The target is a GCN5-related N-acetyltransferase from Exiguobacterium.

Target sequence: MMEITSGTTEDGQWIREQLIAYNRQHVPATLFTETEPYCFLAWDEDEQLLGGVTASYVWNHLQVHFLWVDPENRIGGTGKQLMAKIESIAEEKSCSKILLDTFSFQAPGFYEKLGFEEYGRLPDHPAEGQTQYFFVKHL

Starting minibinder sequence: GRRERLYQAIAEHAKENGLDPEKVFKDPDAFFILAMLFSELDKSSDPKERAELRQALQDEADQLKAQQ

Computed backbone of the complex, before any changes:
């Protein structure tokens, strides 16, 4: 009879290590690079923070984590310029794609205008009537 | 200027909570969240909003400490 018990954080780390070792058997070695984090901040001429973006370089892609533009920011194009910096990094690293997800209550149309394509969605998430979108930009 | 004061506020907040400021600066998501919260705090004059922002700053520090 199988028993299932609660584990510790250390048990979780062990499991993660086992999965990574398995993945190394299946993913070409040329894709194993150290994850590289990125953060870019946009400032106005008075050094007020206008917005920012965070991402990670993983395998052969960039994963965008956060993009935020201060809702009180009167300077147009901040999000576009932050994403242009992300694309510049992806080109420097020879990435094949940029990945992100976003919600219907955010600005999914913004990413479509930047050349991102929807490859999936989760309806009624996180709440009824909302949608999570999964986007990719092929480079 | 204001940018330098923001970075200093993040470093002082980290130190006050027993966190290594250099590790916070190297964690782009943590750094960004703190930068956003301190930027909003700098702009706010509403006491209720300021109290909520200070609580959010403490919640972030507590979460980072729990990850140690």
């Amino acid at each position: 009879m199988m028993e299932i018990t609660s584990g510790t954080t250390e048990d979780g780390q062990w499991i993660r290590e086992q999965l990574i070792a398995y993945n190394r058997q299946h993913v070409p070695a040329t894709l194993f690079t150290e994850t590289e984090p990125y953060c870019f901040l946009a400032w106005d001429e008075d050094e007020q923070l206008l917005g920012g973006v965070t991402a990670s370089y993983v395998w052969n892609h960039l994963q965008v984590h956060f993009l935020w533009v201060d809702p009180e920011n009167r300077i147009g194009g901040t999000g576009k310029q932050l994403m242009a910096k992300i694309e510049s990094i992806a080109e420097e690293k020879s990435c094949s794609k940029i990945l992100l997800d976003t919600f219907s209550f955010q600005a999914p149309g913004f990413y479509e205008k930047l050349g991102f394509e929807e490859y999936g969605r989760l309806p009624d998430h996180p709440a009824e009537g909302q949608t999570q979108y999964f986007f990719v930009k092929h480079l | 200027g204001r940018r330098e004061r923001l970075y200093q506020a993040i470093a002082e907040h980290a130190k006050e909570n027993g966190l290594d400021p250099e590790k916070v600066f190297k964690d782009p998501d943590a750094f960004f969240i703190l930068a956003m919260l301190f930027s909003e705090l700098d702009k706010s004059s509403d006491p209720k909003e300021r109290a909520e922002l200070r609580q959010a700053l403490q919640d972030e520090a507590d979460q980072l400490k729990a990850q140690q």

All structures and effects on binding described here came from computational prediction, not from measurements at the bench.

The first design changed K26F in the binder's second helix, and it ranked worse than the starting sequence, which remained the template. K26 had only grazed the target's P37, and the phenylalanine found no lasting partner. So faint a contact does little to explain the drop.

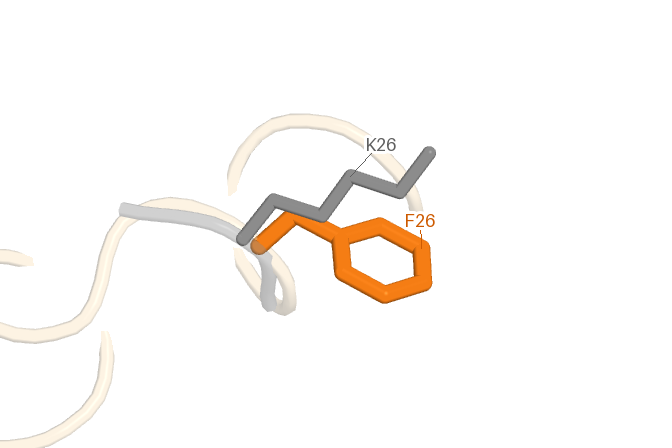
K26F, with the old side chain in gray and the new one in orange; target residues, blue in these close-ups, are too distant to appear here. These views use one predicted model apiece and draw its polar contacts as dashes; the text follows the consensus of the predictions, so the two can differ.

Changing F31I, F32N and A35L together in helix 3 gave a far poorer predicted binder. In the template, F31 lay against the target's C39 and L41, F32 covered a patch of strand residues (L41, G52, T54, F66 and W68), and A35 just reached L49. Afterwards, the binder could not be placed reliably. A polar asparagine on that largely hydrophobic patch is a plausible cause, although the changes were not tested separately.

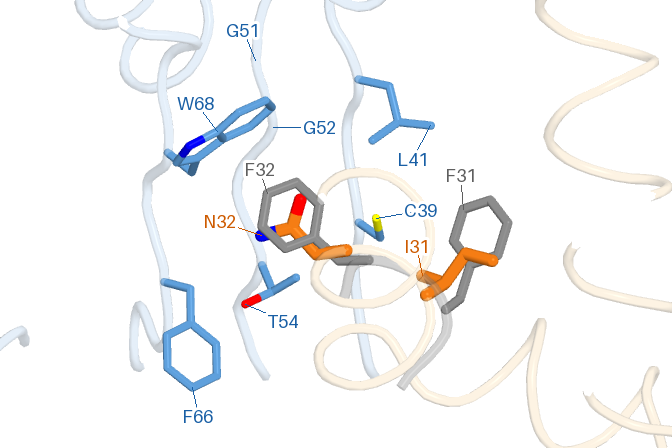
F32N and F31I beside target residues C39, L41, T54, F66 and W68.

With F32V and S39T, predicted affinity stayed about the same, and the template was kept. The smaller valine held on to the target's T54 and F66 but gave up L41, G52 and W68. T39 only brushed the target's L49, where serine had packed, and the binder's D29 and F31 each lost some packing too. The contacts do not explain why these losses cost so little.

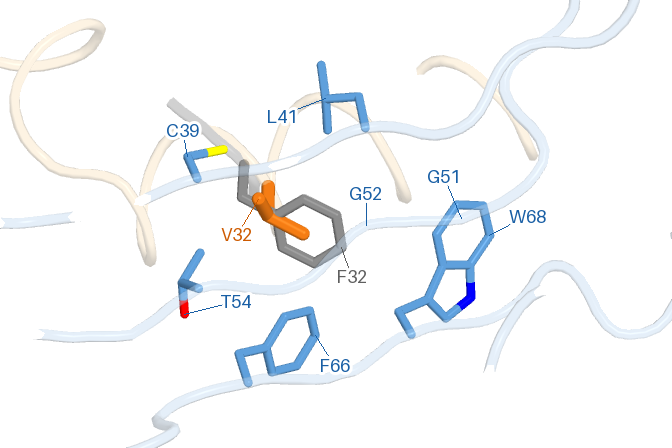
F32V with the target's L41, G52, T54, F66 and W68.

The next design combined R2Y, R3W and A35V, and ranked far worse. In helix 1, R2 had hydrogen-bonded to the target loop at D46 and E47, while R3 lay against the target's W43 and E47. No dependable binding arrangement emerged for the variant. Removing positive charge beside an acidic loop may have hurt, but so may the aromatic bulk or the valine at position 35.

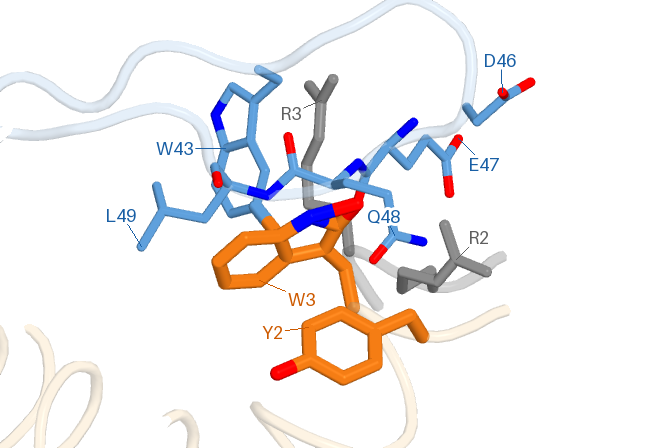
R2Y and R3W near target residues W43, D46, E47 and Q48.

R2K alone made no appreciable difference to the ranking and was not carried forward. The lysine lost the hydrogen bond to the backbone of the target's D46, but kept the backbone hydrogen bond and packing with E47 and formed a hydrogen bond to Q48. Either long, positive side chain seemed to suit this loop.

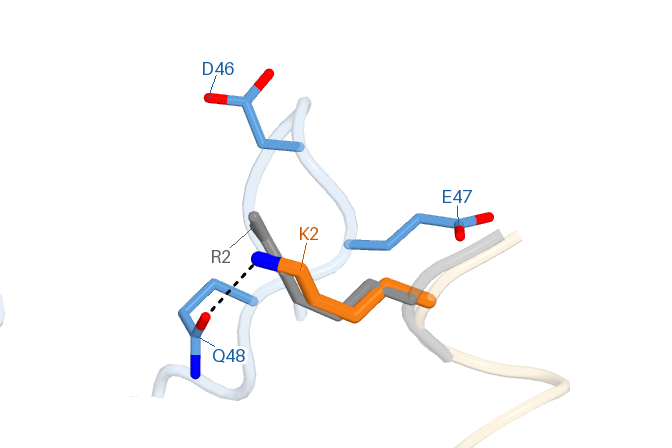
R2K next to the target's D46, E47 and Q48.

When G1H, F32T and K43Y were introduced, predicted affinity decreased sharply. G1 had hardly met the target, but F32 had covered the hydrophobic patch, and K43 had formed salt bridges with the target's D70 and E72. Threonine offers much less nonpolar surface and tyrosine carries no positive charge, so either change could have contributed. The modelled complex was too uncertain to show new contacts.

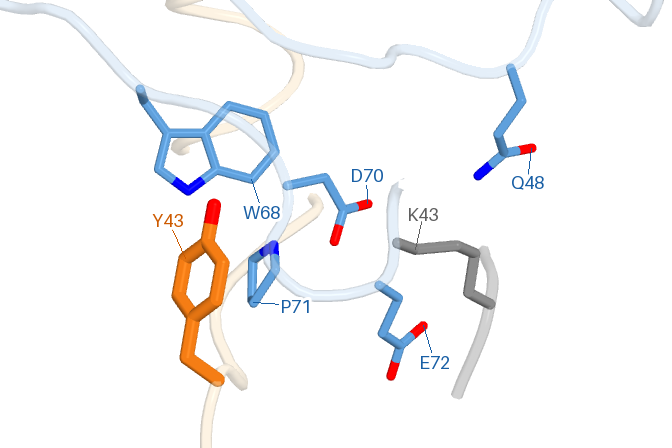
K43Y, overlaid on the template's pose, with target residues Q48, D70 and E72.

The pair P28I and F32I ranked better and became the new template. I28 kept the proline's contacts with the target's P37 and T54 and extended to C39. I32 stayed on the target's L41, G52, T54 and F66, exchanging W68 for V53. Both isoleucines offered nonpolar surface to the strands, which probably helped, although neither can be credited alone. The gain came even though the binder's E40, already near the target's D70, now also approached the similarly negative E72.

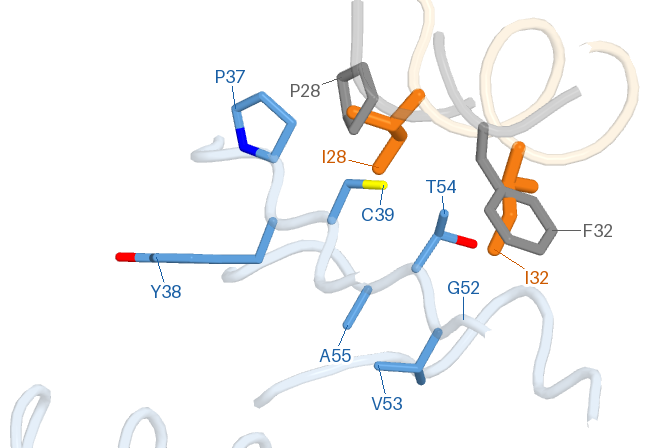
P28I and F32I over the target's P37, C39, G52, V53 and T54.

On this template, L6S produced a far poorer predicted binder. L6 had packed against the target's W43, and with serine in its place the binder had no well-defined position. A small hydroxyl side chain is a poor substitute for leucine against an indole ring, which suggests that this contact helped anchor helix 1.

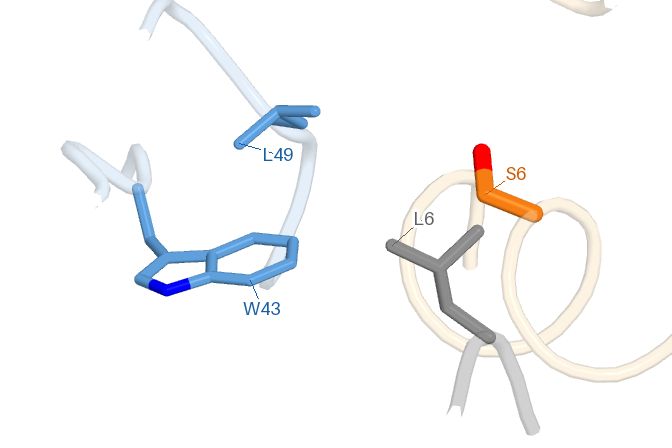
L6S alongside target residues W43 and L49.

A design carrying G1A, Y7W and D29Y ranked far below the template. Y7 had rested on the target's W43, D29 had hydrogen-bonded to the target's T54 and H65, and G1 had been peripheral. The new complex was too doubtful to interpret. Replacing the aspartate may have removed an important polar link, though the larger ring at position 7 could also have interfered.

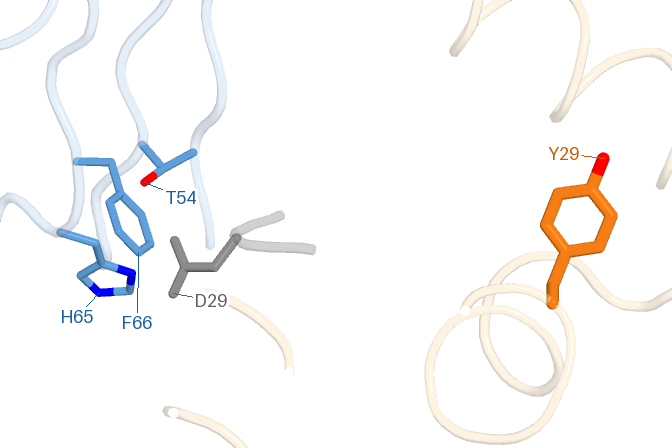
D29Y, placed on the template's pose, with the target's T54, H65 and F66.

D29F was then made by itself, and predicted affinity decreased steeply. A phenylalanine side chain cannot reproduce the aspartate's hydrogen bonds to the target's T54 and H65, and it needs more room. Despite the aromatic F66 nearby on the target, no convincing complex formed in the prediction. This site appeared to call for a compact hydrogen-bonding group.

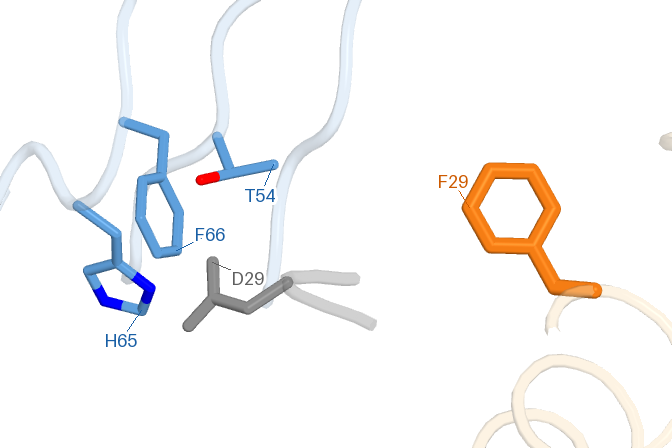
D29F, superimposed on the template's pose, beside target residues T54, H65 and F66.

The K43T design ranked worse. Threonine only skimmed the target's Q48 and lost the lysine's salt bridges to D70 and E72. The binder's E40 was no longer close to those acidic residues either, but any relief from repulsion apparently did not make up for the missing positive charge.

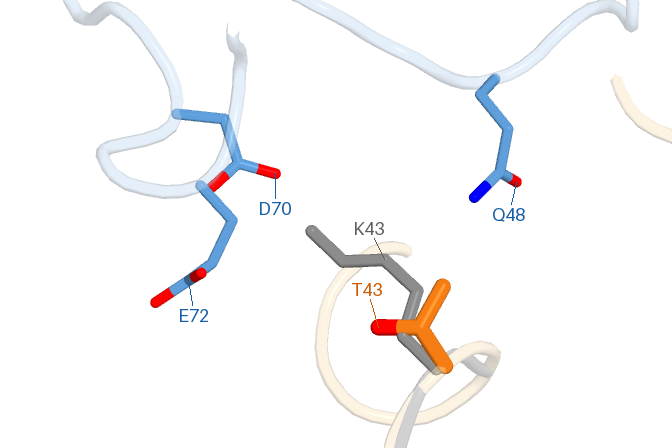
K43T facing the target's Q48, D70 and E72.

Together, R3E, M36Y and E40H made a much poorer predicted binder. R3E put a negative charge where arginine had lain against the target's E47, and M36Y put a rigid ring where flexible methionine had met the target's W68. E40H removed an acid near the target's D70 and E72, which might have been useful alone. With no trustworthy placement of the binder, these effects could not be untangled.

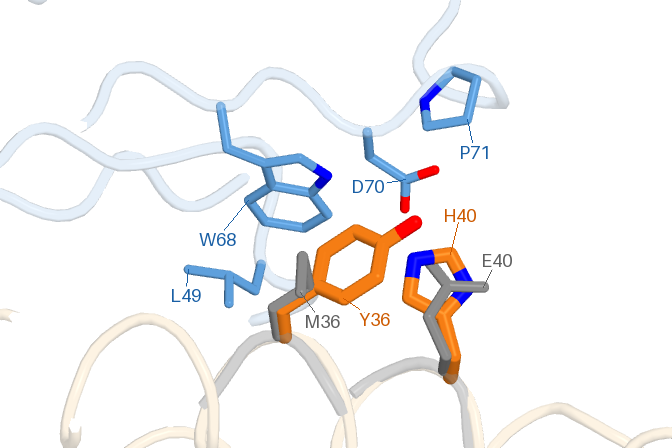
M36Y and E40H, overlaid on the template's pose, near target residues L49, W68 and D70.

With I28R, predicted affinity decreased. The arginine left the isoleucine's place on the target's P37, C39 and T54 and lay against H65 instead. Meanwhile, the binder's D29 lost its hydrogen bond and packing with that histidine. The change thus seemed both to give up a nonpolar contact and to disturb a neighbor's polar one.

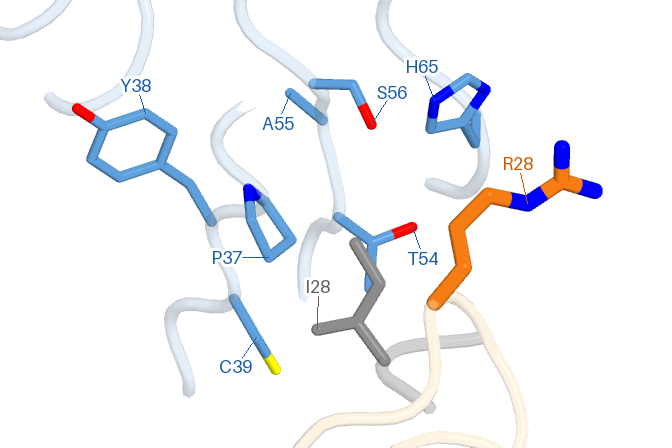
I28R among the target's P37, C39, T54 and H65.

The single change R3L ranked far worse. R3 had packed against the target's W43 and E47, with a backbone hydrogen bond to the latter, whereas the leucine variant settled into no reliable position. Arginine can lay its long side chain along an aromatic ring while bringing positive charge to an acidic loop, and hydrophobicity alone was apparently no replacement.

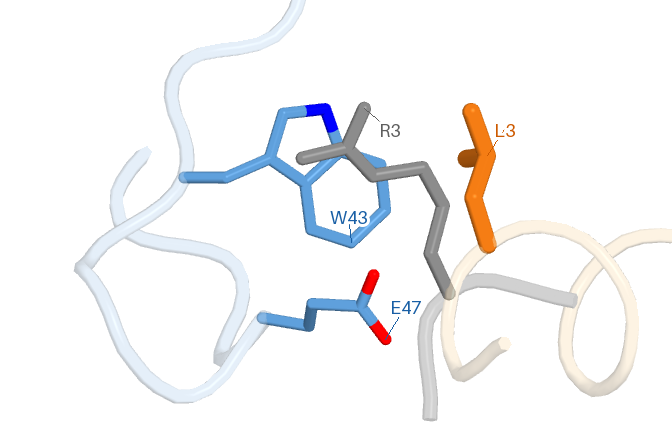
R3L, set on the template's pose, with target residues W43 and E47.

Combining S39G, D42T and K43G led to a large decrease in predicted affinity. S39 had touched the target's L49 and K43 had paired with its D70 and E72, while D42 had no consistent partner. The variant's binding mode was unresolved. Besides removing the lysine's charge, the glycines may have loosened helix 3, since glycine generally destabilizes helices.

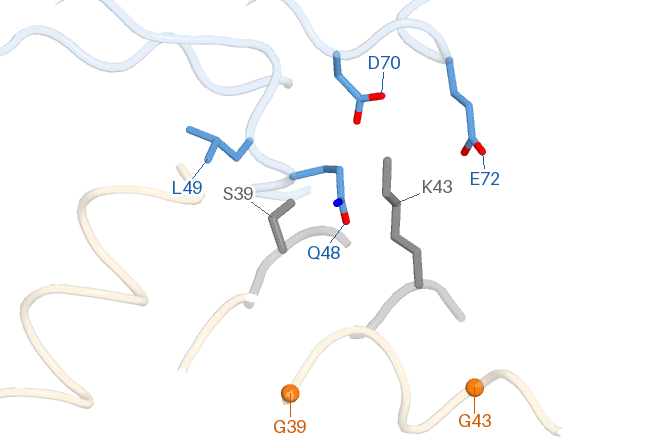
K43G and S39G, overlaid on the template's pose, by the target's Q48, L49, D70 and E72.

Next came I32F, A35L and K43R, which gave a better predicted binder and were all carried into the template. The restored F32 regained the target's W68 and let go of V53. Where alanine had scarcely reached the target's L49, L35 packed against L41, W43 and L49. R43 kept a salt bridge to the target's D70 and lay against E72, and the binder's E40 was no longer close to either acid. Filling the hydrophobic space at position 35 is an appealing explanation, but no design isolated it.

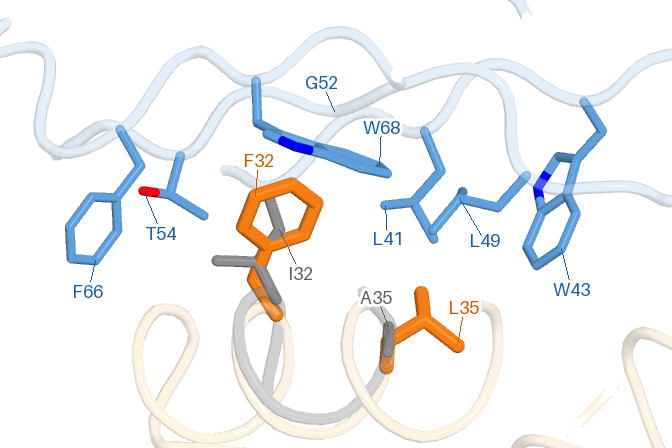
I32F and A35L with target residues L41, W43, L49, F66 and W68.

The design with R2K, D29T and I33Q ranked far worse than this new template. K2 made the same contacts with the target's E47 as arginine had, and R2K had been neutral earlier, so the other changes are likelier causes. T29 still touched the target's F66 but lost the hydrogen bonds to T54 and H65. The polar Q33 made no lasting contact, whereas I33 had packed against that same F66.

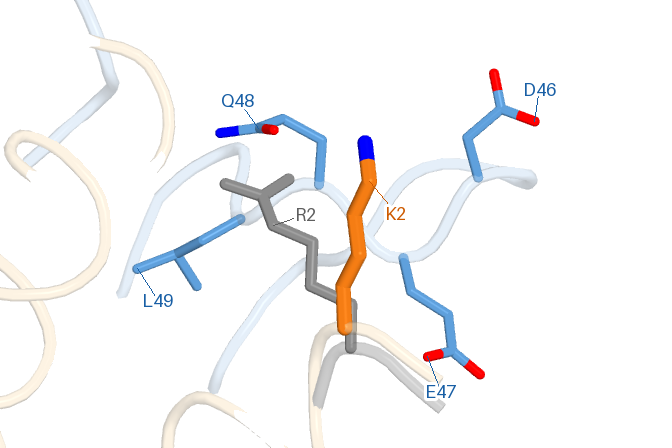
R2K beside target residues D46, E47, Q48 and L49.

With E40M, predicted affinity increased, and the change was kept. The glutamate had made only glancing contact with the target's W68, while methionine packed against it. A flexible, nonpolar side chain probably suited the indole better, and it also removed a negative charge from the neighborhood of an acidic target loop.

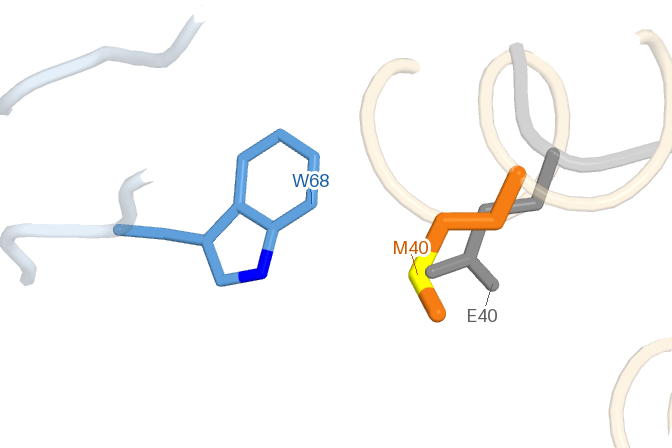
E40M next to the target's W68.

That design was the best overall, ranking far better than the start and having a confidently predicted interface. It carried P28I, A35L, E40M and K43R, with position 32 back at its original phenylalanine.

Final minibinder sequence: GRRERLYQAIAEHAKENGLDPEKVFKDIDAFFILLMLFSMLDRSSDPKERAELRQALQDEADQLKAQQ

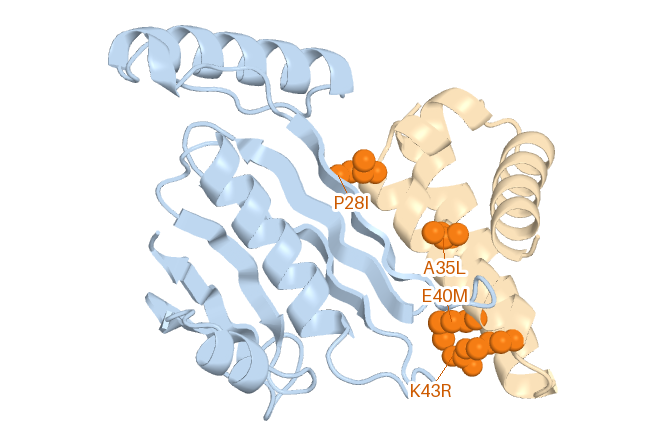
The whole final complex, with the target in pale blue, the binder in pale orange and the side chains that differ from the start as orange spheres.

For this target, the predictions favored a helix that lays hydrophobic side chains across the exposed strands. In the best design, the binder's I28 met P37 and C39, F31 met L41, and F32 spread over L41, G52, T54, F66 and W68, with I33 also on F66. The binder's L35 reached L41, W43 and L49, while M36 and M40 both lay against W68. Position 32 accommodated phenylalanine, isoleucine or valine. Asparagine and threonine there appeared only in far poorer predicted binders, although always alongside other changes.

Around that core, the predictions favored aspartate at binder position 29, hydrogen-bonded to the target's T54 and H65, and positive residues facing the acidic loops. That meant lysine or arginine at position 43 for the target's D70 and E72, and arginine at position 3, with either arginine or lysine at position 2, for the loop around E47. Helix 1 also appeared to depend on L6 resting against the target's W43.

The clearest changes to avoid were those that lowered predicted affinity by themselves: leucine at binder position 3, serine at 6, phenylalanine at 26 or 29, arginine at 28 and threonine at 43. Added hydrophobic surface was favored where it met nonpolar target side chains, provided the binder kept its hydrogen bonds at position 29 and its positive charges beside the loops.